A minibinder against a TetR family regulator

The target is a TetR family transcriptional regulator from Bacillota, and the sequence shown may be a single domain of it. The site is a mostly helical surface toward its C-terminal end, with a hydrophobic middle and charged and polar residues around the rim.

Target sequence: MGRPYTEEERAELKLRIKETASKMFMHQGFKDFRIQELTKQVGISLGGFYTFYKDKEALYEEILRDEKNRIRKKIIMIIKEENQTPKDFFTDLANVLIDKTNTNKFYTNEYSSLLETLVWNDDPVTAEDNLHFIQQIRKVWINKGITISASDEELASAVATLAILCTNKDKIGAGFQSWYQVIEKMLLEHL

Starting minibinder, 65 residues: MSPEEIRERFRRMLEEDPAYREAKRKGRNPVELILRGFRVALRVYDELGEGSFSAAFSAIAEMFQ

This is the structural model for those sequences.
Amino acid sequence: MGRPYTEEERAELKLRIKETASKMFMHQGFKDFRIQELTKQVGISLGGFYTFYKDKEALYEEILRDEKNRIRKKIIMIIKEENQTPKDFFTDLANVLIDKTNTNKFYTNEYSSLLETLVWNDDPVTAEDNLHFIQQIRKVWINKGITISASDEELASAVATLAILCTNKDKIGAGFQSWYQVIEKMLLEHL
Amino acid sequence: MSPEEIRERFRRMLEEDPAYREAKRKGRNPVELILRGFRVALRVYDELGEGSFSAAFSAIAEMFQ
């Protein structure tokens, strides 16, 4: 049958596509990902896939944004419950990012996943999203009576710097902890 | 390549980096400049491999002390 999917069928199918693709990216990485393998596992045609996503890059980018949002929600939860100082915030953020990098090939794939994780900078959409996250953090701190003189842009840059440092731990090697402490000190001195 | 040659290469790459130049021209805060320095240091690592990051990073530390 060639009838179009209902709106409900389409939404369910998109979720199945994303869930299956996330597992494939996690185990295989972006470079080894094949759309035809995805479509076989989901049970759709190749043409059917292209009604949802232009290419595997578009699918990957959407999954990456979803994962970034999940990490951000976890950080907000930690700050609400446990975090008392800016130093504690950076420690918690670093621990989350290092854990994700150690356990998820999605972040360590050689092709573009590291580069996309590192690009928190010049894209207007990414910059706006980062500032929104920073404002959420500041609001939580204000509600706890904690204020930081740093601007939203300064705090966003600090978060981005720590994220890049932590997701590149393997490139830094044995000296990572020493470099982390130096960078953390620099960032805290400017907050 | 010596640590000093790596530092010089890093400084040249940083001064040529469009994002760094723009941030510096706009009077961007020191944290933004640190971010741009770190990203350039990763490019140095990609070109020169293991060990080069420490030399590039020492140049960053000197710039922002």
């Amino acid at each position: 049958m060639g009838r179009p999917y209902t709106e409900e069928e389409r939404a369910e199918l998109k979720l199945r596509i994303k869930e299956t693709a996330s597992k494939m990216f996690m185990h295989q990485g972006f470079k080894d990902f094949r759309i035809q393998e995805l479509t076989k596992q989901v049970g759709i045609s190749l043409g059917g896939f292209y009604t949802f996503y232009k290419d595997k890059e578009a699918l990957y980018e959407e999954i990456l944004r979803d994962e970034k949002n999940r990490i951000r929600k976890k950080i907000i939860m930690i700050i609400k419950e446990e975090n008392q100082t800016p130093k504690d915030f950076f420690t918690d953020l670093a621990n989350v990012l290092i854990d994700k990098t150690n356990t998820n090939k999605f972040y360590t794939n050689e092709y573009s996943s590291l580069l996309e994780t590192l690009v928190w900078n010049d894209d207007p959409v990414t910059a706006e999203d980062n500032l929104h996250f920073i404002q959420q953090i500041r609001k939580v701190w204000i509600n706890k009576g904690i204020t930081i003189s740093a601007s939203d842009e300064e705090l966003a840059s600090a978060v981005a710097t720590l994220a890049i440092l932590c997701t590149n731990k393997d490139k830094i090697g044995a000296g990572f902890q020493s470099w982390y402490q130096v960078i953390e000190k620099m960032l805290l001195e400017h907050l | 390549m010596s640590p000093e040659e790596i530092r010089e290469r890093f400084r040249r790459m940083l001064e040529e980096d469009p994002a760094y130049r723009e941030a510096k021209r706009k009077g961007r805060n020191p944290v933004e400049l640190i971010l741009r320095g770190f990203r350039v240091a990763l490019r140095v690592y990609d070109e020169l491999g293991e060990g080069s990051f420490s030399a590039a990073f020492s140049a960053i530390a000197e710039m922002f002390q």

All structures here are predicted, and every change in binding is computed from them rather than measured.

The starting binder meets the site with its third and fourth helices. From the third, Pro30, Val31, Ile34, Leu35 and Phe38 cover a target patch that includes Ala158, Ala160, Ile164, Leu165, Met186, Leu187 and His190. Along the same helix, Arg36 forms a salt bridge with target Asp122, Leu42 rests on target Asn168, and Tyr45 lies against target Lys171. From the fourth, Phe53 meets target Ile172, and Phe57 meets target Trp179 and Ile183. Each variant is made from the incumbent, meaning the best design so far, and is compared with it. All substitutions are in the binder.

As a result of Phe38→Pro + Tyr45→Phe, predicted affinity decreases. In the incumbent, binder Phe38 sits against target Ile164 and Leu165, and Tyr45 against target Lys171. The variant cannot be placed reliably on the target, so its contacts are unknown. Proline removes a large hydrophobic side chain and a backbone hydrogen bond within the third helix, which makes it the likelier cause, although this pair alone cannot separate the two substitutions.

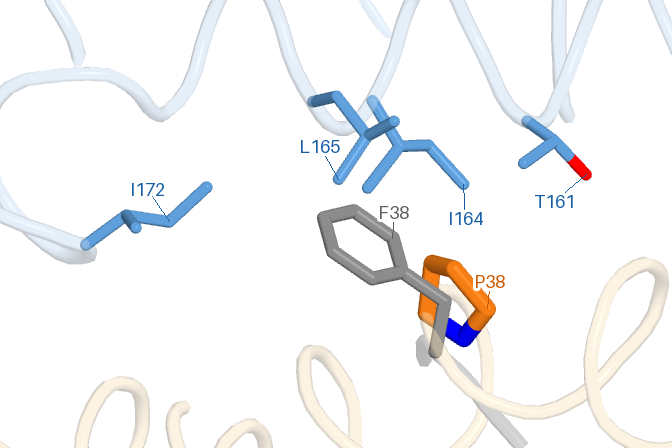
Phe38→Pro is shown near target Thr161, Ile164, Leu165 and Ile172, with the old side chain in gray, the new one in orange and target residues in blue. Each close-up shows one of several predicted models, with close polar atoms joined by dashes; only those that persist from model to model count as bonds in the text.

Given Tyr45→Phe alone, modelled binding stays about level, and the starting design remains the incumbent. The ring lies against target Lys171 with or without its hydroxyl, so that group appears to contribute little. This also points to the proline as the source of the previous loss.

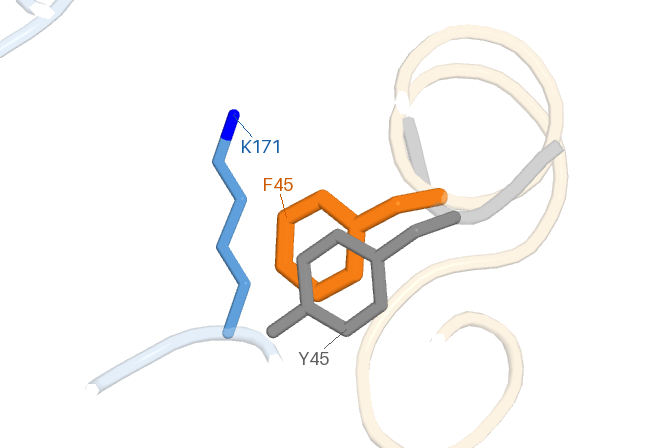
Tyr45→Phe is shown beside target Lys171.

The Tyr45→Met variant's predicted affinity is roughly maintained, and it is not carried forward. Methionine keeps the contact with target Lys171. A lysine offers several methylene groups below its charged tip, and a flexible nonpolar chain seems to cover them about as well as an aromatic ring does.

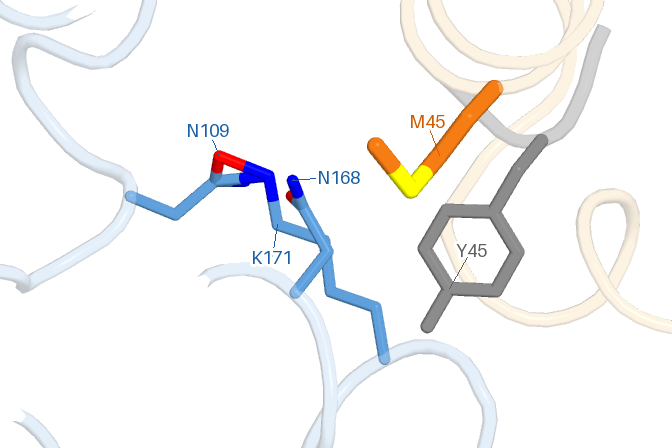
Tyr45→Met is shown with target Asn109, Asn168 and Lys171.

Relative to the incumbent, Tyr45→Lys greatly reduces computed binding. No dependable bound structure emerges to show what becomes of the contact with target Lys171. Since phenylalanine and methionine are both tolerated here, loss of the tyrosine is an unlikely explanation. More plausibly, a charged group is costly in a place suited to nonpolar packing, particularly a positive one beside the target's lysine.

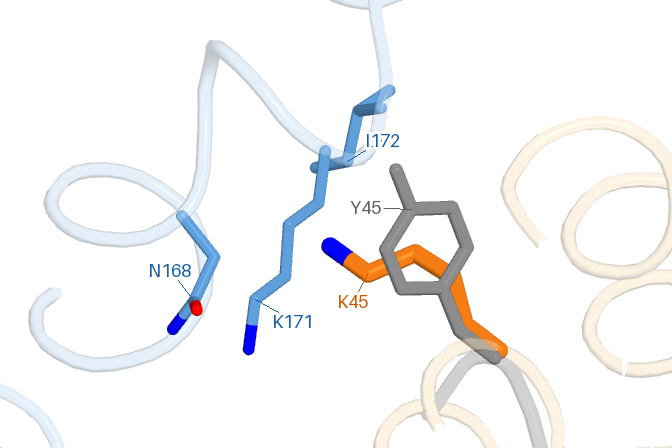
Tyr45→Lys is overlaid on the incumbent's pose, near target Asn168, Lys171 and Ile172.

Little effect on affinity is expected from Arg36→Met, and the incumbent stands. The arginine's salt bridge from the third helix to target Asp122 disappears, and methionine finds no lasting contact in its place. The bridge seems to be worth little overall, as is common for ion pairs that compete with water at an interface's edge.

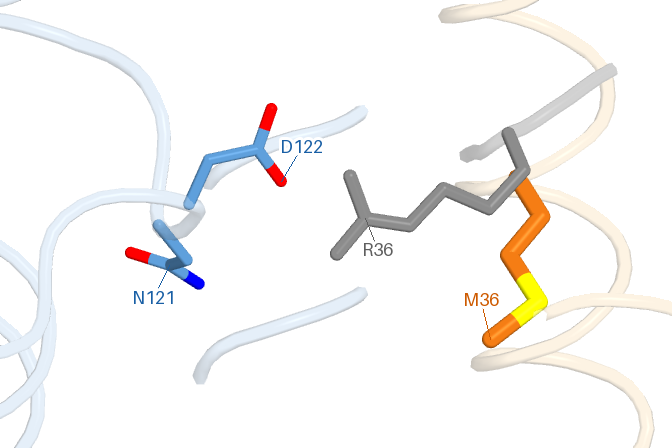
Arg36→Met is shown near target Asn121 and Asp122.

Asp46→Ala is about neutral for predicted binding and is not kept. The aspartate, on the third helix, only grazes target Lys171, and alanine has no consistent partner. Elsewhere, binder Asn29 gains a hydrogen bond to target Glu154, Arg39 a salt bridge to target Asp122, and Leu42 a contact with target Trp120. These additions bring no clear benefit, so a longer list of contacts need not mean a better design.

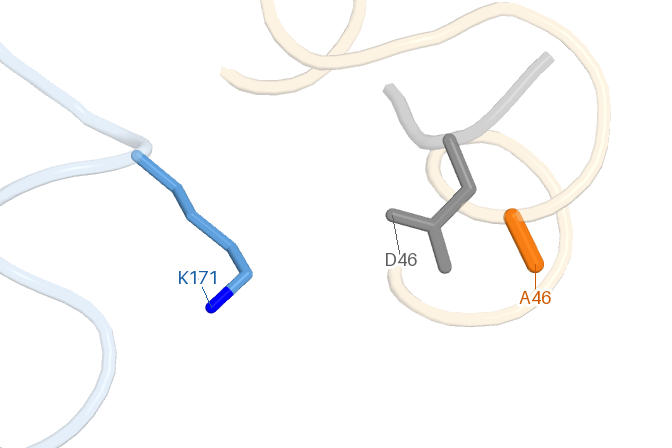
Asp46→Ala is shown beside target Lys171.

With Leu42→Tyr + Tyr45→Phe, computed affinity decreases. The original residues rest on target Asn168 and Lys171 respectively, while the variant's placement is uncertain. Because Tyr45→Phe is tolerated alone, suspicion falls on position 42, where a broad, rigid ring may not fit the space that leucine occupies.

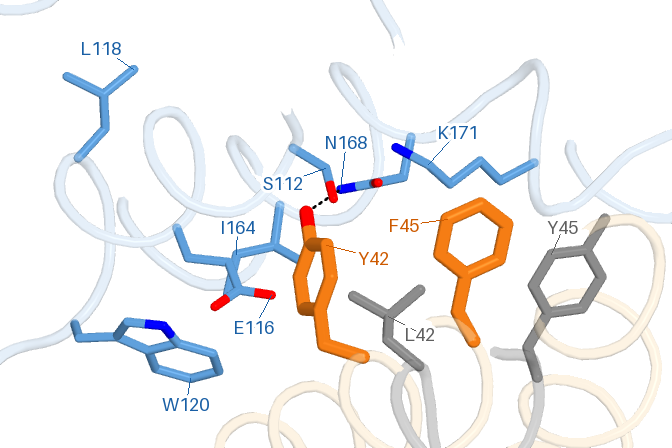
Leu42→Tyr + Tyr45→Phe is shown among target residues including Trp120, Ile164, Asn168 and Lys171.

Given Arg36→Asp + Asp46→Thr, predicted binding drops. The incumbent's bridge to target Asp122 and its glancing contact with target Lys171 cannot be followed into the variant, whose bound structure is unreliable. Methionine at 36 and alanine at 46 each cost little, which suggests that the trouble lies in what is introduced. Aspartate could repel target Asp122, and the β-branched threonine could weaken the helix, but neither is tested alone.

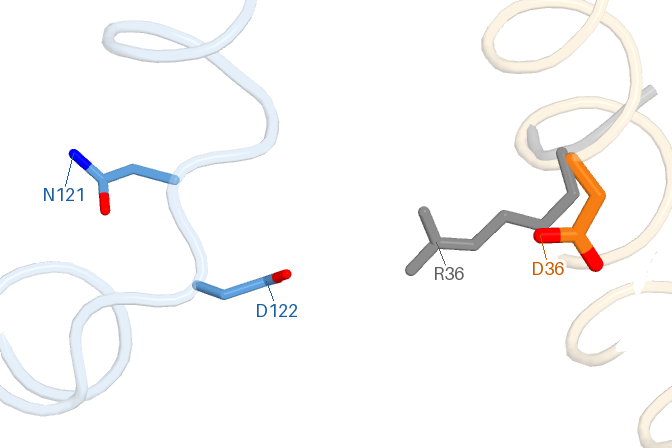
Arg36→Asp is shown near target Asn121 and Asp122.

The Ala61→Glu variant's modelled affinity is essentially maintained, so alanine stays. This fourth-helix position has no steady partner in the incumbent, whereas the longer glutamate reaches target Val182. Any gain from that contact may be offset by bringing a carboxylate near a hydrophobic surface.

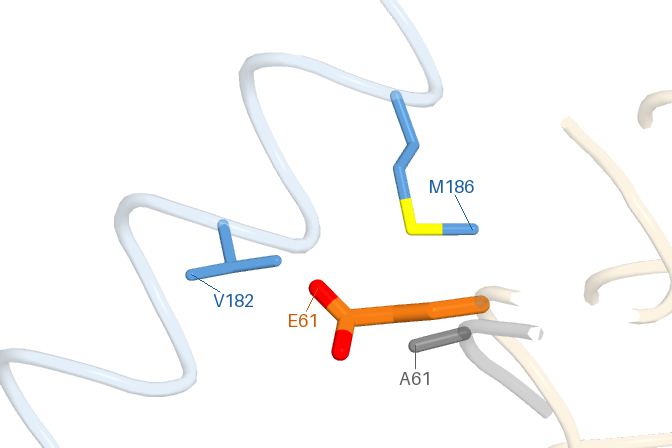
Ala61→Glu is shown with target Val182 and Met186.

Compared with the incumbent, Arg39→Phe + Leu42→Ser reduces predicted binding. Before the change, binder Arg39 on the third helix brushes target Val119, Asn121 and Ile164, and Leu42 meets target Asn168. Afterward there is no trustworthy pose to inspect. Serine gives up nonpolar bulk, and phenylalanine removes a positive charge near an acidic stretch of the target, so either or both could be responsible.

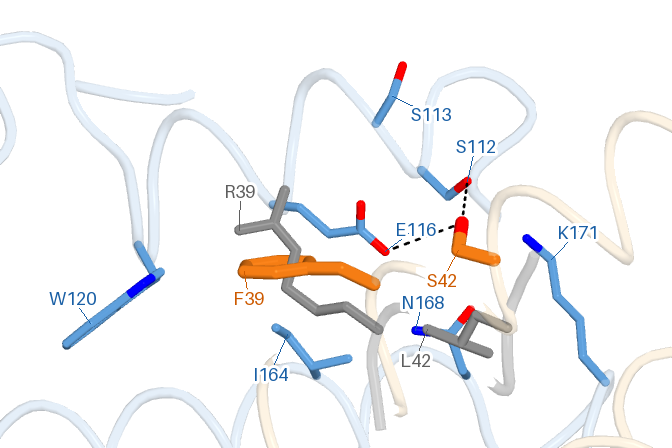
Arg39→Phe + Leu42→Ser is shown among target residues including Glu116, Trp120, Ile164 and Asn168.

The predicted effect of Asn29→Ser on affinity is beneficial, and this variant becomes the incumbent. Position 29 lies in the loop just before the third helix. Asparagine scarcely reaches target Glu154, while serine settles against it. Binder Arg28 also gains a salt bridge with target Glu153, and Ile34 gains a contact with target Leu187, although binder Glu32 now sits near the like charge of target Glu153. Serine often caps the start of a helix, and its small size may let this end of the binder sit closer to the target.

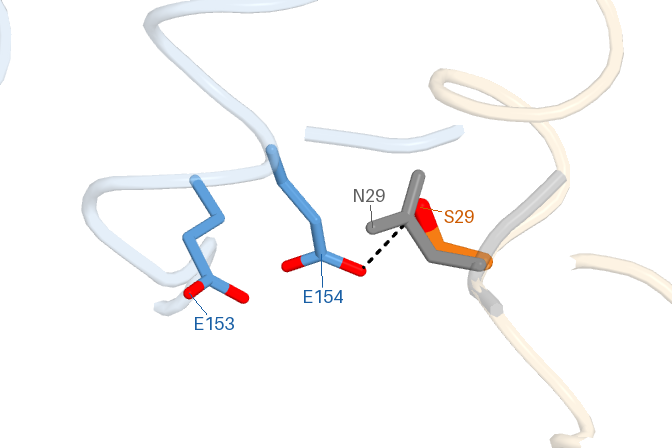
Asn29→Ser is shown with target Glu153 and Glu154.

Phe38→Leu + Gln65→Glu is about neutral for computed binding, and the Ser29 design remains the incumbent. In that design, Phe38 touches target Thr161 and Ile183, whereas leucine touches target Thr161, Ile164 and Leu165. At the binder's C-terminus, glutamate loses glutamine's faint contact with target Val182 and Met186. Other contacts shift too: target Leu187 passes from binder Ile34 to Val31, binder Phe57 trades target Ile172 for Ile183, and binder Arg39 loses a bridge to target Glu116. Position 38 appears able to take a smaller hydrophobic residue, at least in this pairing.

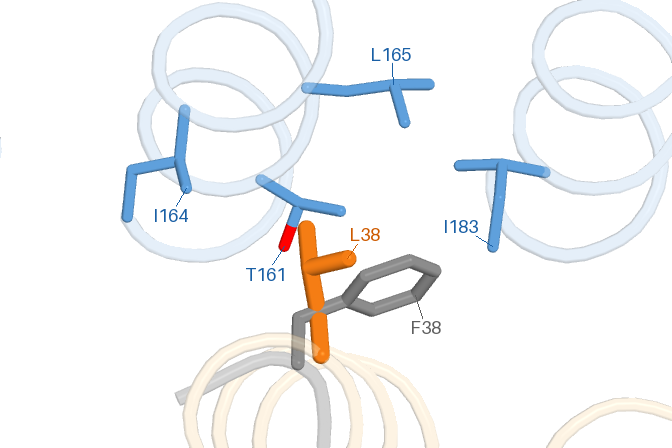
Phe38→Leu is shown with target Thr161, Ile164, Leu165 and Ile183.

As a result of Ile34→Thr + Tyr45→Glu, predicted affinity decreases sharply. The incumbent's Ile34 lies on target Met186 and Leu187, and its Tyr45 on target Lys171, but the variant has no convincing bound arrangement. Threonine would cover the hydrophobic pair less well. Glutamate might seem a natural partner for the lysine, yet any attraction fails to rescue this variant. The result fits the idea that position 45 dislikes charge, though the substitution at 34 could also account for it.

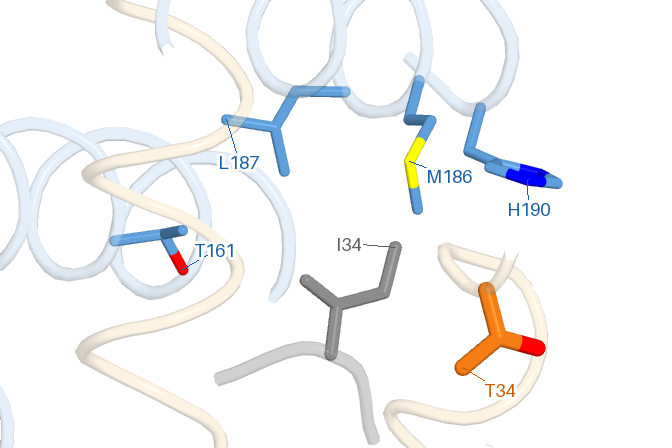
Ile34→Thr is overlaid on the incumbent's pose, near target Thr161, Met186, Leu187 and His190.

Given Arg28→Lys + Leu42→Met, modelled binding rises, and both substitutions join Ser29 in the incumbent. In the loop, lysine preserves the salt bridge with target Glu153. On the third helix, methionine touches target Ile164 and Asn168, just as leucine does in the preceding design. The unchanged partners do not explain the gain. A flexible methionine may fit more comfortably, but neither substitution can be credited separately.

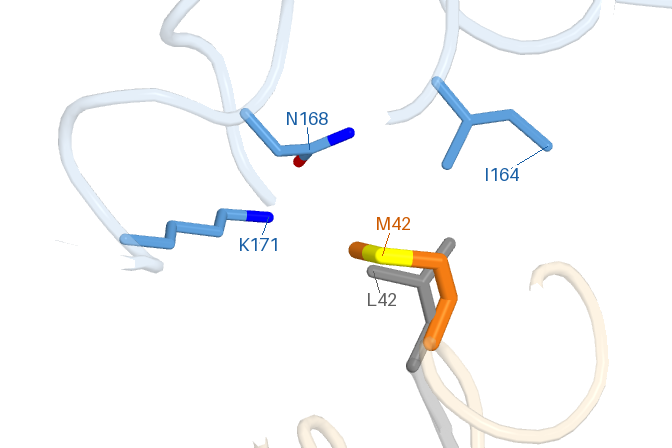
Leu42→Met is shown with target Ile164, Asn168 and Lys171.

Relative to that incumbent, Phe57→Leu improves predicted binding and is carried forward. On the fourth helix, leucine retains the contacts with target Ile172 and Trp179 and gives up the one with Leu165. Meanwhile binder Val31 reaches target Leu191, and binder Phe53 takes over from Met42 against target Asn168. The smaller side chain may allow both helices to seat better on the surface.

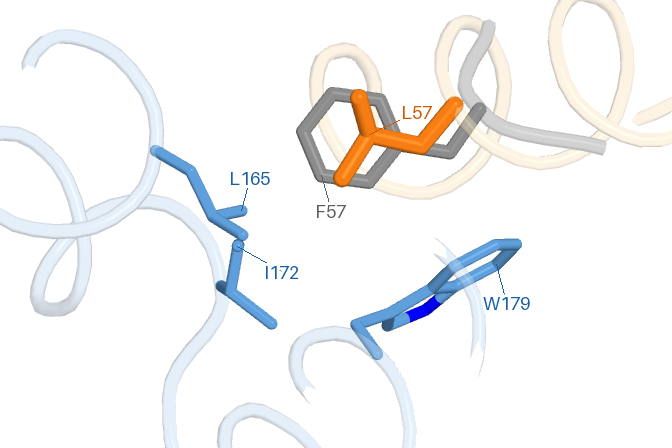
Phe57→Leu is shown with target Leu165, Ile172 and Trp179.

The best design overall carries Arg28→Lys + Asn29→Ser + Leu42→Met + Phe57→Leu. Its predicted binding is far better than that of the starting design, and its interface is modelled with confidence.

Final sequence: MSPEEIRERFRRMLEEDPAYREAKRKGKSPVELILRGFRVAMRVYDELGEGSFSAALSAIAEMFQ

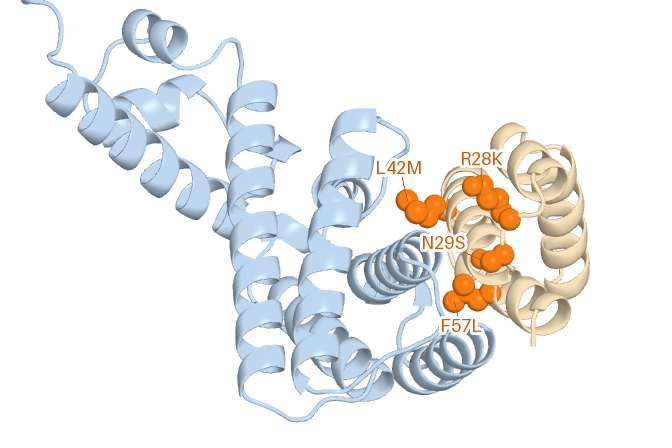
The final complex is shown with the target in pale blue, the binder in pale orange and the side chains that differ from the start as orange spheres.

The predictions favor a binder that presents a continuous hydrophobic face on two intact helices. On the third helix, Pro30 and Val31 cover the region around target His190, Ile34 covers target Met186 and Leu187, Leu35 reaches target Trp120 and Ala160, and Phe38 and Met42 meet around target Ile164. On the fourth, Phe53, Leu57 and Ser58 span target Asn168, Ile172 and Trp179, while Phe64 rests on target Met186 and makes a backbone hydrogen bond to target His190. Fit appears to matter more than bulk: leucine is preferred to phenylalanine at 57, position 38 seems to accept either, and 42 suits methionine or leucine. Position 45 does about equally well with tyrosine, phenylalanine or methionine against target Lys171.

At the rim, the predictions favor a small serine at binder position 29 beside target Glu154, with a positive residue at 28 facing target Glu153. They are largely indifferent to methionine at 36, alanine at 46 and glutamate at 61. They argue most directly against lysine at 45, and by inference against proline at 38 and tyrosine at 42. The pairs Ile34→Thr + Tyr45→Glu, Arg36→Asp + Asp46→Thr and Arg39→Phe + Leu42→Ser are also best avoided, although the share of each substitution in those predicted losses is unresolved.